# Reading a nanobody interface on rice glutaredoxin-S11

The nanobody covered a mixed surface on the glutaredoxin domain of monothiol glutaredoxin-S11 from Oryza sativa subsp. japonica. Helices supplied charged and hydrophobic side chains, a strand offered exposed backbone, and a loop presented a tryptophan and a proline.

Target sequence: KERLESLVNFSTVMAFIKGTPEEPKCGFSGKLVHILKQEKIPFSSFDILTDDEVRQGLKLLSNWPSYPQLYINGELVGGSDIVMEMHKSGELKKVLSEKGIVA

Starting nanobody: EVQLVESGGGVVQPGGSLRLSCAASGFTISTYIMYWYRQAAGIERELIASITYDGDTNYVDSVKGRFTISRDNSENTMYLQMNSLRAEDTGLYYCAAATRGGGGVSFYWGQGTLVTVSS

This is the structural model for those sequences.
Amino acid sequence: KERLESLVNFSTVMAFIKGTPEEPKCGFSGKLVHILKQEKIPFSSFDILTDDEVRQGLKLLSNWPSYPQLYINGELVGGSDIVMEMHKSGELKKVLSEKGIVA
Amino acid sequence: EVQLVESGGGVVQPGGSLRLSCAASGFTISTYIMYWYRQAAGIERELIASITYDGDTNYVDSVKGRFTISRDNSENTMYLQMNSLRAEDTGLYYCAAATRGGGGVSFYWGQGTLVTVSS
């Protein structure tokens, strides 16, 4: 539990994905990474395929049942589709601007 | 009362097709992202397809090209067209809906419909 909270707070923008940003292992994880890179958002990532306790634990902690999961300041934003809709609407940039992460 | 009710599951031969429906009540799907998950025996429930409220879709590789997710906001219903079914597609299929608002995320599950692909 404390480990999970430490991981979600590892950086201001923290992504839990299947694979790595360089080699996503799932189309959903790939889409999230693409959005973050397209917007030049600095982020850290964790490959949940490497740690089943993290994979199962974050589903329970966040009440979000699949991956990817994006966290900003330790709070779940959602999966790739929610982030995509926030990207389209401009809400993602607004939230990150308010947090001082992007200009 | 929010409800999601799946239908259309059944027994089908390999190579066959099925169309699943997910009827929503208690809310309108127009501002929700809709999902299909499946759960095979001995495996955790996995996300297989999504559709945003403006129609963008995403799929896992194992179903891409064979499954098509769609939505009909006027009927408050989401669909999954499954073609070229394989034995490994057998499982319980759940619809789900999610939205973000007011500083949080809402997520709702259906009850599931069984799909059996057997020769």
């Amino acid at each position: 539990k404390e480990r999970l909270e430490s991981l979600v707070n590892f950086s201001t923008v923290m992504a839990f994905i299947k694979g790595t940003p360089e080699e996503p292992k799932c189309g959903f994880s790939g889409k999230l990474v693409h959005i973050l890179k397209q917007e030049k958002i600095p982020f850290s990532s964790f490959d949940i395929l490497t740690d089943d306790e993290v994979r199962q634990g974050l589903k329970l902690l966040s009440n979000w049942p699949s991956y990817p999961q994006l966290y900003i300041n330790g709070e779940l934003v959602g999966g790739s589709d929610i982030v995509m809709e926030m990207h389209k609407s401009g809400e993602l940039k607004k939230v990150l601007s308010e947090k001082g992460i992007v200009a | 009362e929010v409800q999601l009710v799946e239908s259309g599951g059944g027994v089908v031969q390999p190579g066959g097709s099925l169309r699943l429906s997910c009827a929503a009540s208690g809310f309108t799907i127009s501002t929700y992202i809709m999902y299909w998950y499946r759960q095979a025996a001995g495996i955790e429930r996995e996300l297989i397809a999504s559709i945003t409220y403006d129609g963008d879709t995403n799929y896992v590789d194992s179903v891409k090209g064979r499954f098509t997710i769609s939505r009909d906001n006027s009927e408050n219903t989401m669909y999954l067209q499954m073609n070229s079914l394989r034995a490994e597609d057998t499982g319980l299929y759940y619809c789900a809906a999610a939205t973000r608002g007011g500083g949080g995320v809402s997520f709702y599950w259906g009850q599931g419909t069984l799909v059996t692909v057997s020769s």

All structures and binding effects described here came from computation, not from measurement. Numbering is sequential along each chain and follows no antibody scheme. Every substitution was in the binder, and each variant was built on the running best and compared with it.

## The CDR loops against the helices

p.Asn58Trp was evaluated for its predicted effect on binding, and the call was unfavorable. In CDR2, Asn58 had hydrogen-bonded to the backbone of target Gly27 and rested against Phe28. The variant gave no reliable pose, so crowding by the large indole was only a possible cause. The starting design was kept.

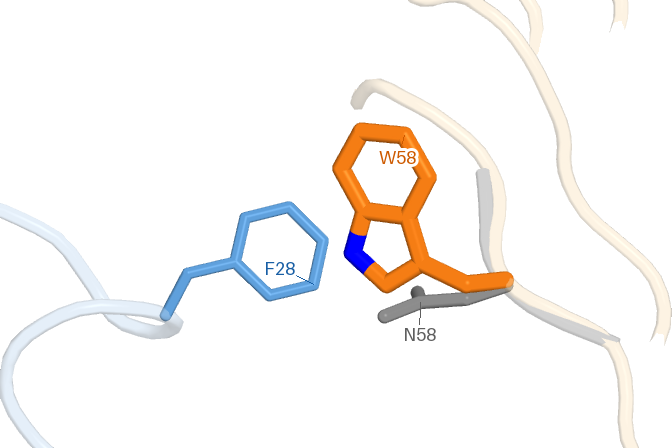
Close-up of p.Asn58Trp near target Phe28, with the old binder laid onto the new pose, the old side chain gray, the new one orange and the target blue. Throughout, dashed lines are the polar contacts of just the one model drawn; the text goes by what most predictions agree on, which may be fewer bonds.

Computed against the running best, p.Ile33Val, p.Tyr53Ser and p.Val105Ile together were positive for binding. In CDR1, Val33 kept target Asp81 and Glu85 but released Ile82. Where Tyr53 had leaned on target Glu85, serine hydrogen-bonded to it through both backbone and side chain, although binder Thr52 lost its own bond there. In CDR3, Ile105 kept target Trp64 and exchanged Ile82 for Leu76, whose backbone gained a hydrogen bond from binder Arg100. No substitution could be credited alone, and all three were carried forward.

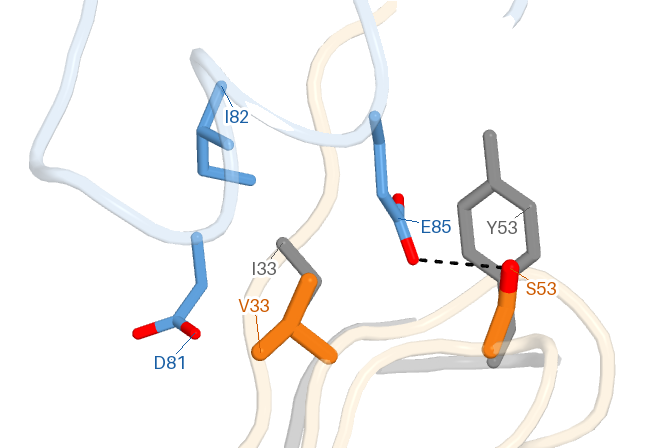
p.Ile33Val and p.Tyr53Ser with target Asp81, Ile82 and Glu85.

The prediction for p.Ser50Ile with p.Arg100Val was a large setback. Binder Ser50 had touched target Phe28 and hydrogen-bonded to Asp81. Binder Arg100 had bonded to the strand backbone at target Leu76 and Val77 while lying against Ile82 and Met86. Neither replacement side chain could form hydrogen bonds, and no dependable pose emerged.

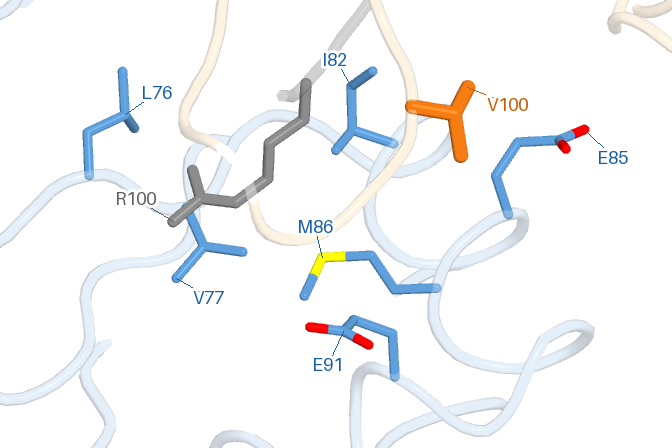
p.Arg100Val with target Leu76, Val77, Ile82 and Met86.

Evaluation of p.Thr99Ile returned a strongly unfavorable prediction. In CDR3, Thr99 had only grazed target Ile82, and isoleucine found no lasting contact. Elsewhere, binder Ser50 lost target Phe28 and Asp81, and binder Tyr35 left Trp64. The harm therefore seemed indirect, and it came despite a new salt bridge from binder Arg100 to target Glu91.

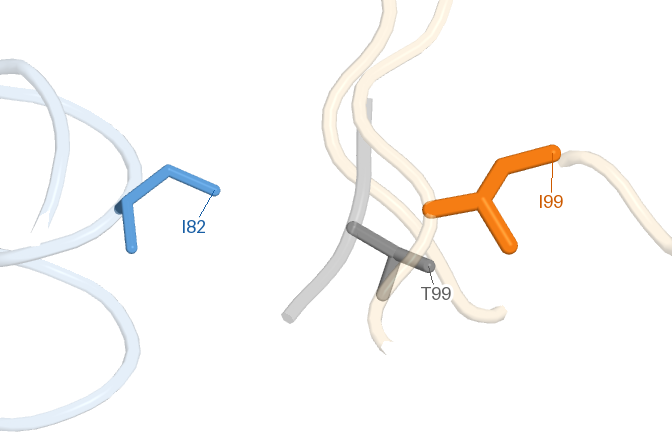
p.Thr99Ile beside target Ile82.

Against the running best, the computed outcome of p.Tyr35Lys with p.Arg100Thr was sharply negative. Lys35 formed a salt bridge with target Asp81 but gave up the tyrosine's contact with Trp64. Thr100 reached only target Ile82, losing Met86 and the strand backbone. The new charge pair apparently could not offset these losses.

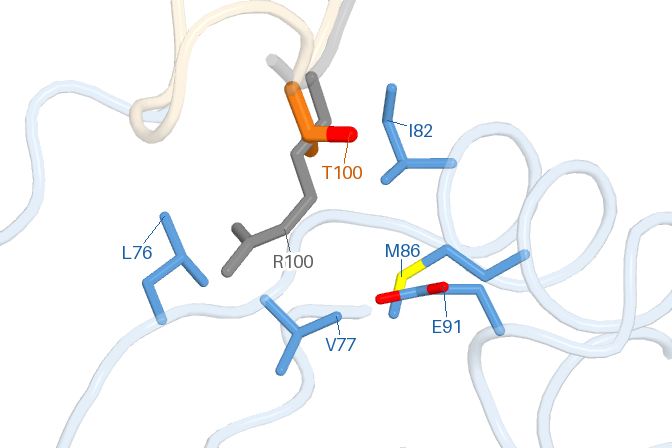
p.Arg100Thr with target Leu76, Val77, Ile82 and Met86.

## Between target Phe28 and Asp81

In summary, p.Ser50Pro was a predicted setback. Proline sat against target Phe28 and Asp81 but had no hydroxyl to bond with the carboxylate. Binder Asn58 also lost its hydrogen bond to target Gly27.

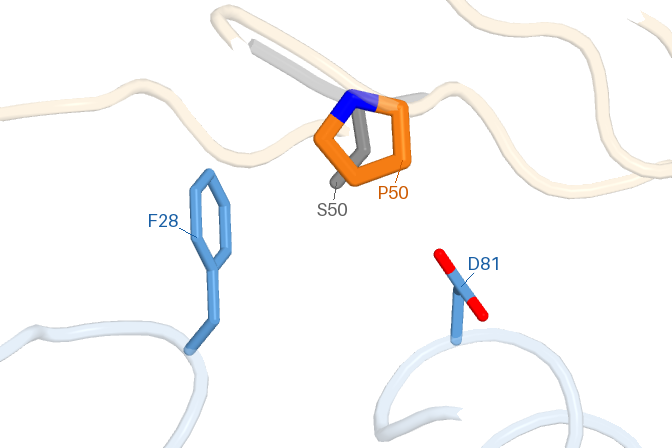
p.Ser50Pro with target Phe28 and Asp81.

p.Ser50Asn was evaluated next, and the modelled effect was highly unfavorable. Asparagine kept the hydrogen bond to target Asp81 but lost Phe28, while binder Arg100 lost its bonds to the target strand. Polarity alone seemed insufficient, perhaps because the larger side chain shifted the binder.

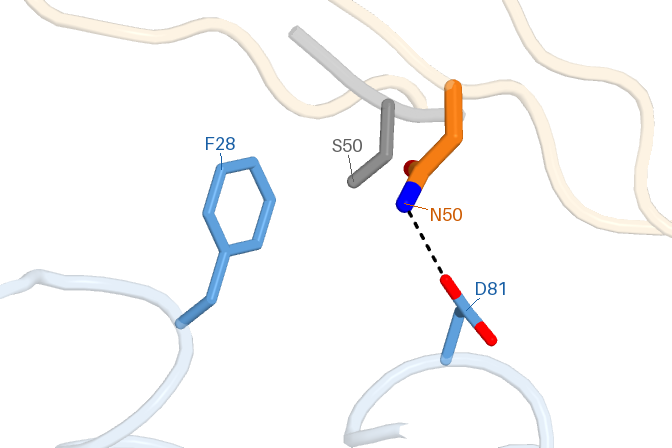
p.Ser50Asn with target Phe28 and Asp81.

Computed on its own, p.Ser50Ile was strongly negative for binding. Isoleucine touched target Phe28 and Asp81 without the hydrogen bond, and binder Val60 came away from Phe28. Taken together, the replacements suggested that this position needed both small size and a hydrogen-bond donor. Ser50 stayed.

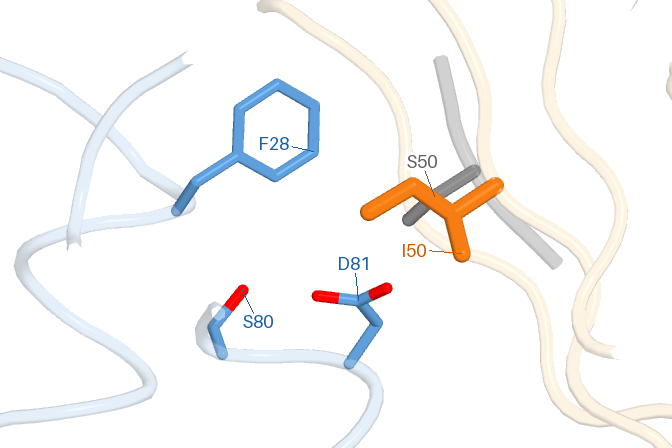
p.Ser50Ile with target Phe28, Ser80 and Asp81.

## Around the acidic helix

For p.Thr99Arg with p.Gly104Val, the prediction was an improvement. Arg99 brushed target Ile82 as lightly as threonine had, and binder position 104 made no stable contact before or after. Binder Arg100 gained packing against target Val77, but the contacts explained little else. An effect on the shape of CDR3 was possible, and both substitutions entered the running best.

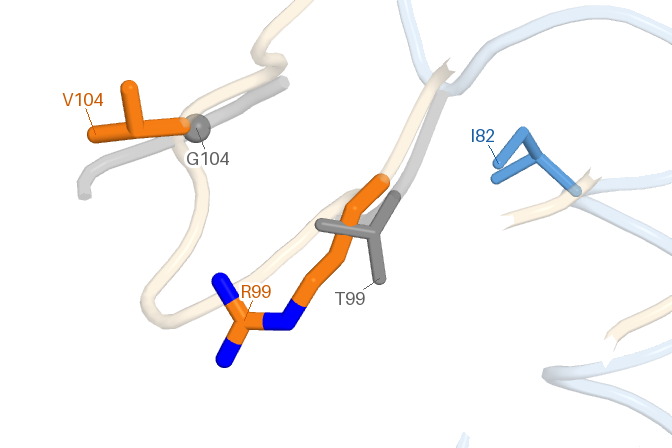
p.Thr99Arg and p.Gly104Val with target Ile82.

When p.Ser50Ile and p.Thr52His were evaluated together, the prediction was very unfavorable. Thr52 had rested on target Glu85, whereas histidine also hydrogen-bonded to it and reached Asp81 and Met84. Ile50 again lacked the bond to target Asp81. Since p.Ser50Ile had fared badly alone, the histidine's own effect remained unclear.

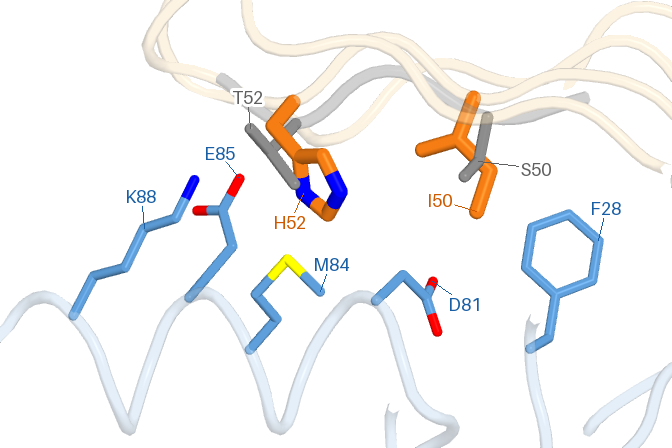
p.Thr52His and p.Ser50Ile with target Phe28, Asp81, Met84 and Glu85.

Relative to the running best, p.Val33His was computed as negative for binding. Histidine kept the valine's contacts, added target Ile82 and hydrogen-bonded to Glu85. However, binder Ser53 and Thr52 lost their hold on that glutamate, suggesting that the ring displaced more useful interactions than it supplied.

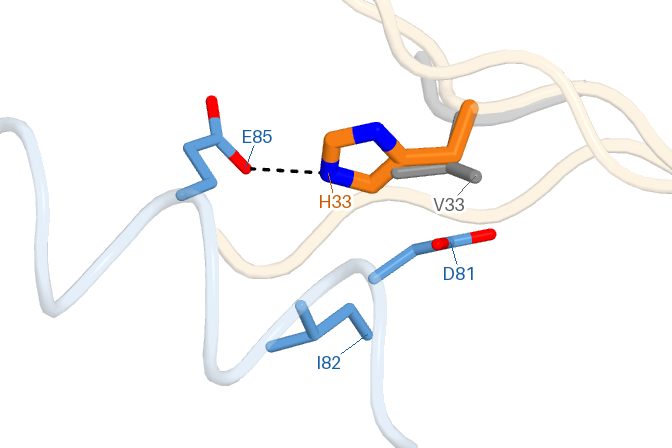
p.Val33His with target Asp81, Ile82 and Glu85.

Together, p.Val33Arg, p.Tyr35Ala and p.Asp56Val amounted to a large predicted setback. Arg33 reached target Trp64 and formed a salt bridge with Asp81, while Ala35 lost the tyrosine's light contacts. Val56 traded a salt bridge with target Lys88 for packing against Met84. As in the Lys35 variant, a new positive charge at target Asp81 coincided with binder Ser50 losing its hydrogen bond, though neither variant isolated the cause.

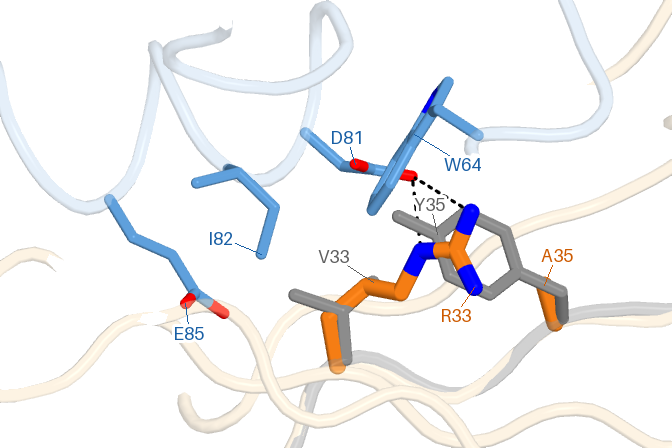
p.Val33Arg and p.Tyr35Ala with target Trp64, Asp81, Ile82 and Glu85.

## CDR2 and the target's lysines

p.Asp54Gly was evaluated for predicted binding, and the call was neutral. The salt bridge to target Lys88 disappeared, and glycine merely skimmed Glu85. Binder Asp56 still paired with that lysine, which may have made Asp54 dispensable. The running best was unchanged.

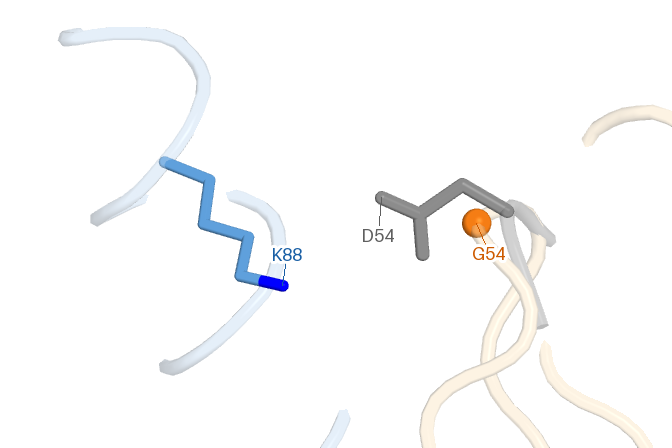
p.Asp54Gly near target Lys88.

The computed outcome for p.Asp54Gly, p.Asn58Asp and p.Val104Ile combined was negative. Asp58 kept target Phe28 and swapped the Gly27 backbone bond for a salt bridge with Lys31. Gly54 again lacked the link to target Lys88, and binder position 104 still had no steady partner. Binder Leu47 lost target Ser66, and binder Ser50 lost Phe28. The neutral result for glycine alone pointed toward the other substitutions or the combination.

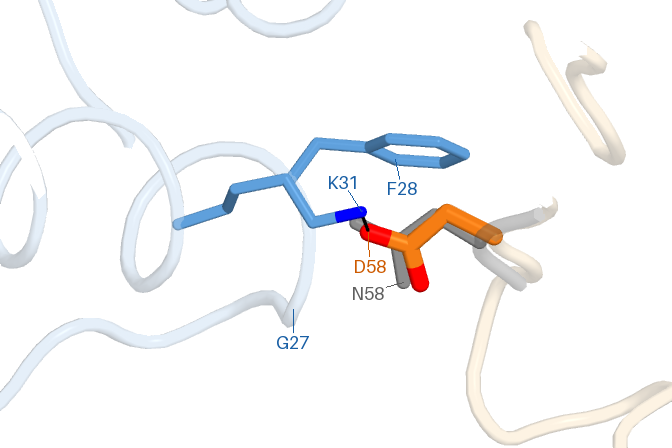
p.Asn58Asp with target Gly27, Phe28 and Lys31.

In summary, p.Asn58Ser was predicted to be a neutral change and was not retained. Serine stayed against target Phe28 and hydrogen-bonded to Lys31 in place of Gly27, so that backbone bond appeared replaceable.

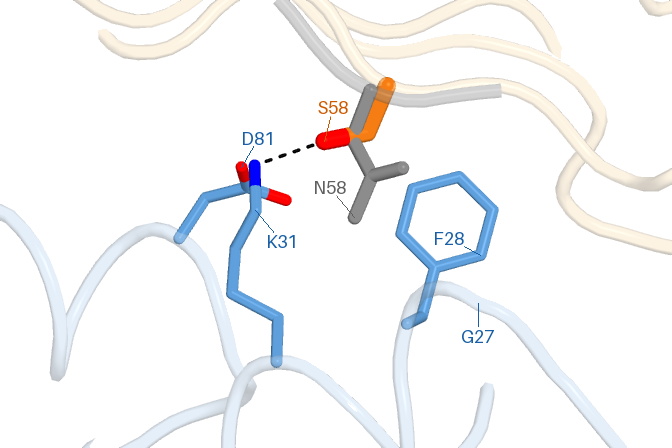
p.Asn58Ser with target Gly27, Phe28, Lys31 and Asp81.

## The CDR3 rim and target Glu85

Evaluation of p.Gly101Arg gave a slightly favorable prediction. Neither glycine nor arginine held a lasting contact with the target, so the contacts did not explain the small gain. Arg101 was carried forward.

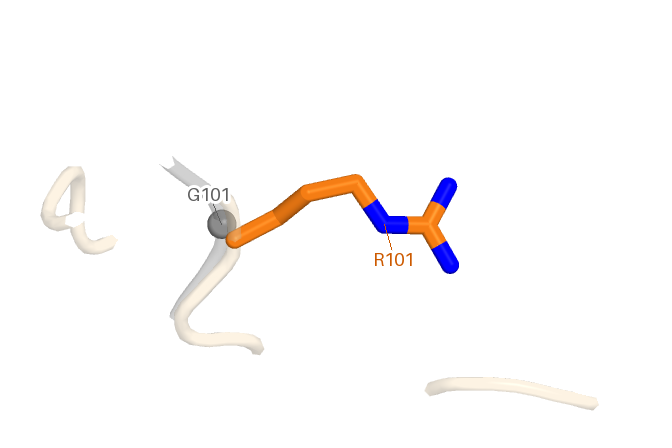
p.Gly101Arg, with no target residue close enough to be drawn.

Computed against the running best, p.Ser53Arg with p.Asp54Gly was flat for binding. Arg53 kept its backbone hydrogen bond to target Glu85 and replaced the serine's hydroxyl bond with packing and a salt bridge. Gly54 gave up target Lys88. The pair was not adopted.

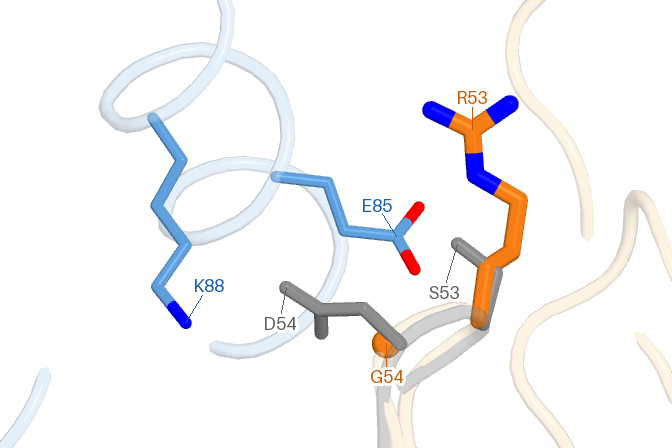
p.Ser53Arg and p.Asp54Gly with target Glu85 and Lys88.

The prediction for p.Tyr35Gly with p.Ser53Lys was a setback. Glycine removed the ring that had lain against target Asp81. Lys53 touched target Glu85 and kept the backbone bond, but formed no salt bridge to replace the hydroxyl bond. Either loss could have contributed.

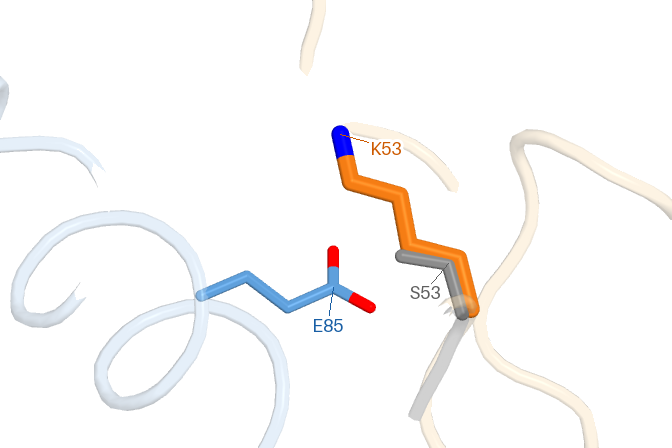
p.Ser53Lys beside target Glu85.

## The whole interface

The best design overall carried p.Ile33Val, p.Tyr53Ser, p.Thr99Arg, p.Gly101Arg, p.Gly104Val and p.Val105Ile. Its predicted binding was far better than that of the start, and its interface was modelled with confidence.

Final nanobody: EVQLVESGGGVVQPGGSLRLSCAASGFTISTYVMYWYRQAAGIERELIASITSDGDTNYVDSVKGRFTISRDNSENTMYLQMNSLRAEDTGLYYCAAARRRGGVISFYWGQGTLVTVSS

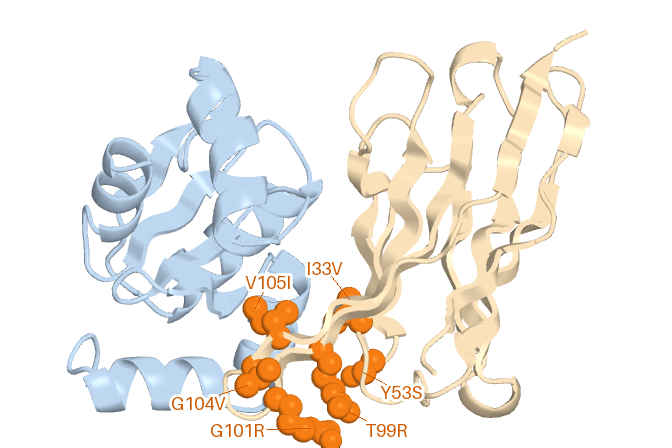
The final complex, with the target pale blue, the binder pale orange and side chains that differ from the start as orange spheres.

The predictions favored small binder side chains against the acidic helix. The clearest case was Ser50, which fitted against target Phe28 while hydrogen-bonding to Asp81. Nearby, the favored design paired a compact Val33 with a position 53 that bonded to target Glu85. It also kept the aromatic Tyr35 and the long Arg100 that reached the target strand, although both were replaced only in combinations. A small, neutral polar residue suited binder position 58, and Asp56 appeared sufficient for target Lys88. In CDR3, Arg99 with Val104 was favored, as was Arg101 slightly, despite little direct contact.

Around target Trp64 and Pro65, the modelled interface rested on hydrophobic binder residues Ala98, Ile105, Phe107 and Trp109. Framework Tyr37 bonded to target Ser66, framework Leu47 and Val60 covered target Phe28, and framework Glu44 paired with target Arg55 and Lys59. Of these binder positions, only 105 was varied.

The predictions argued against enlarging binder Ser50, and against histidine at 33, tryptophan at 58 or isoleucine at 99. Above all, they favored preserving the existing hydrogen bonds to target Asp81, Glu85 and the strand backbone over adding salt bridges or packing at their expense.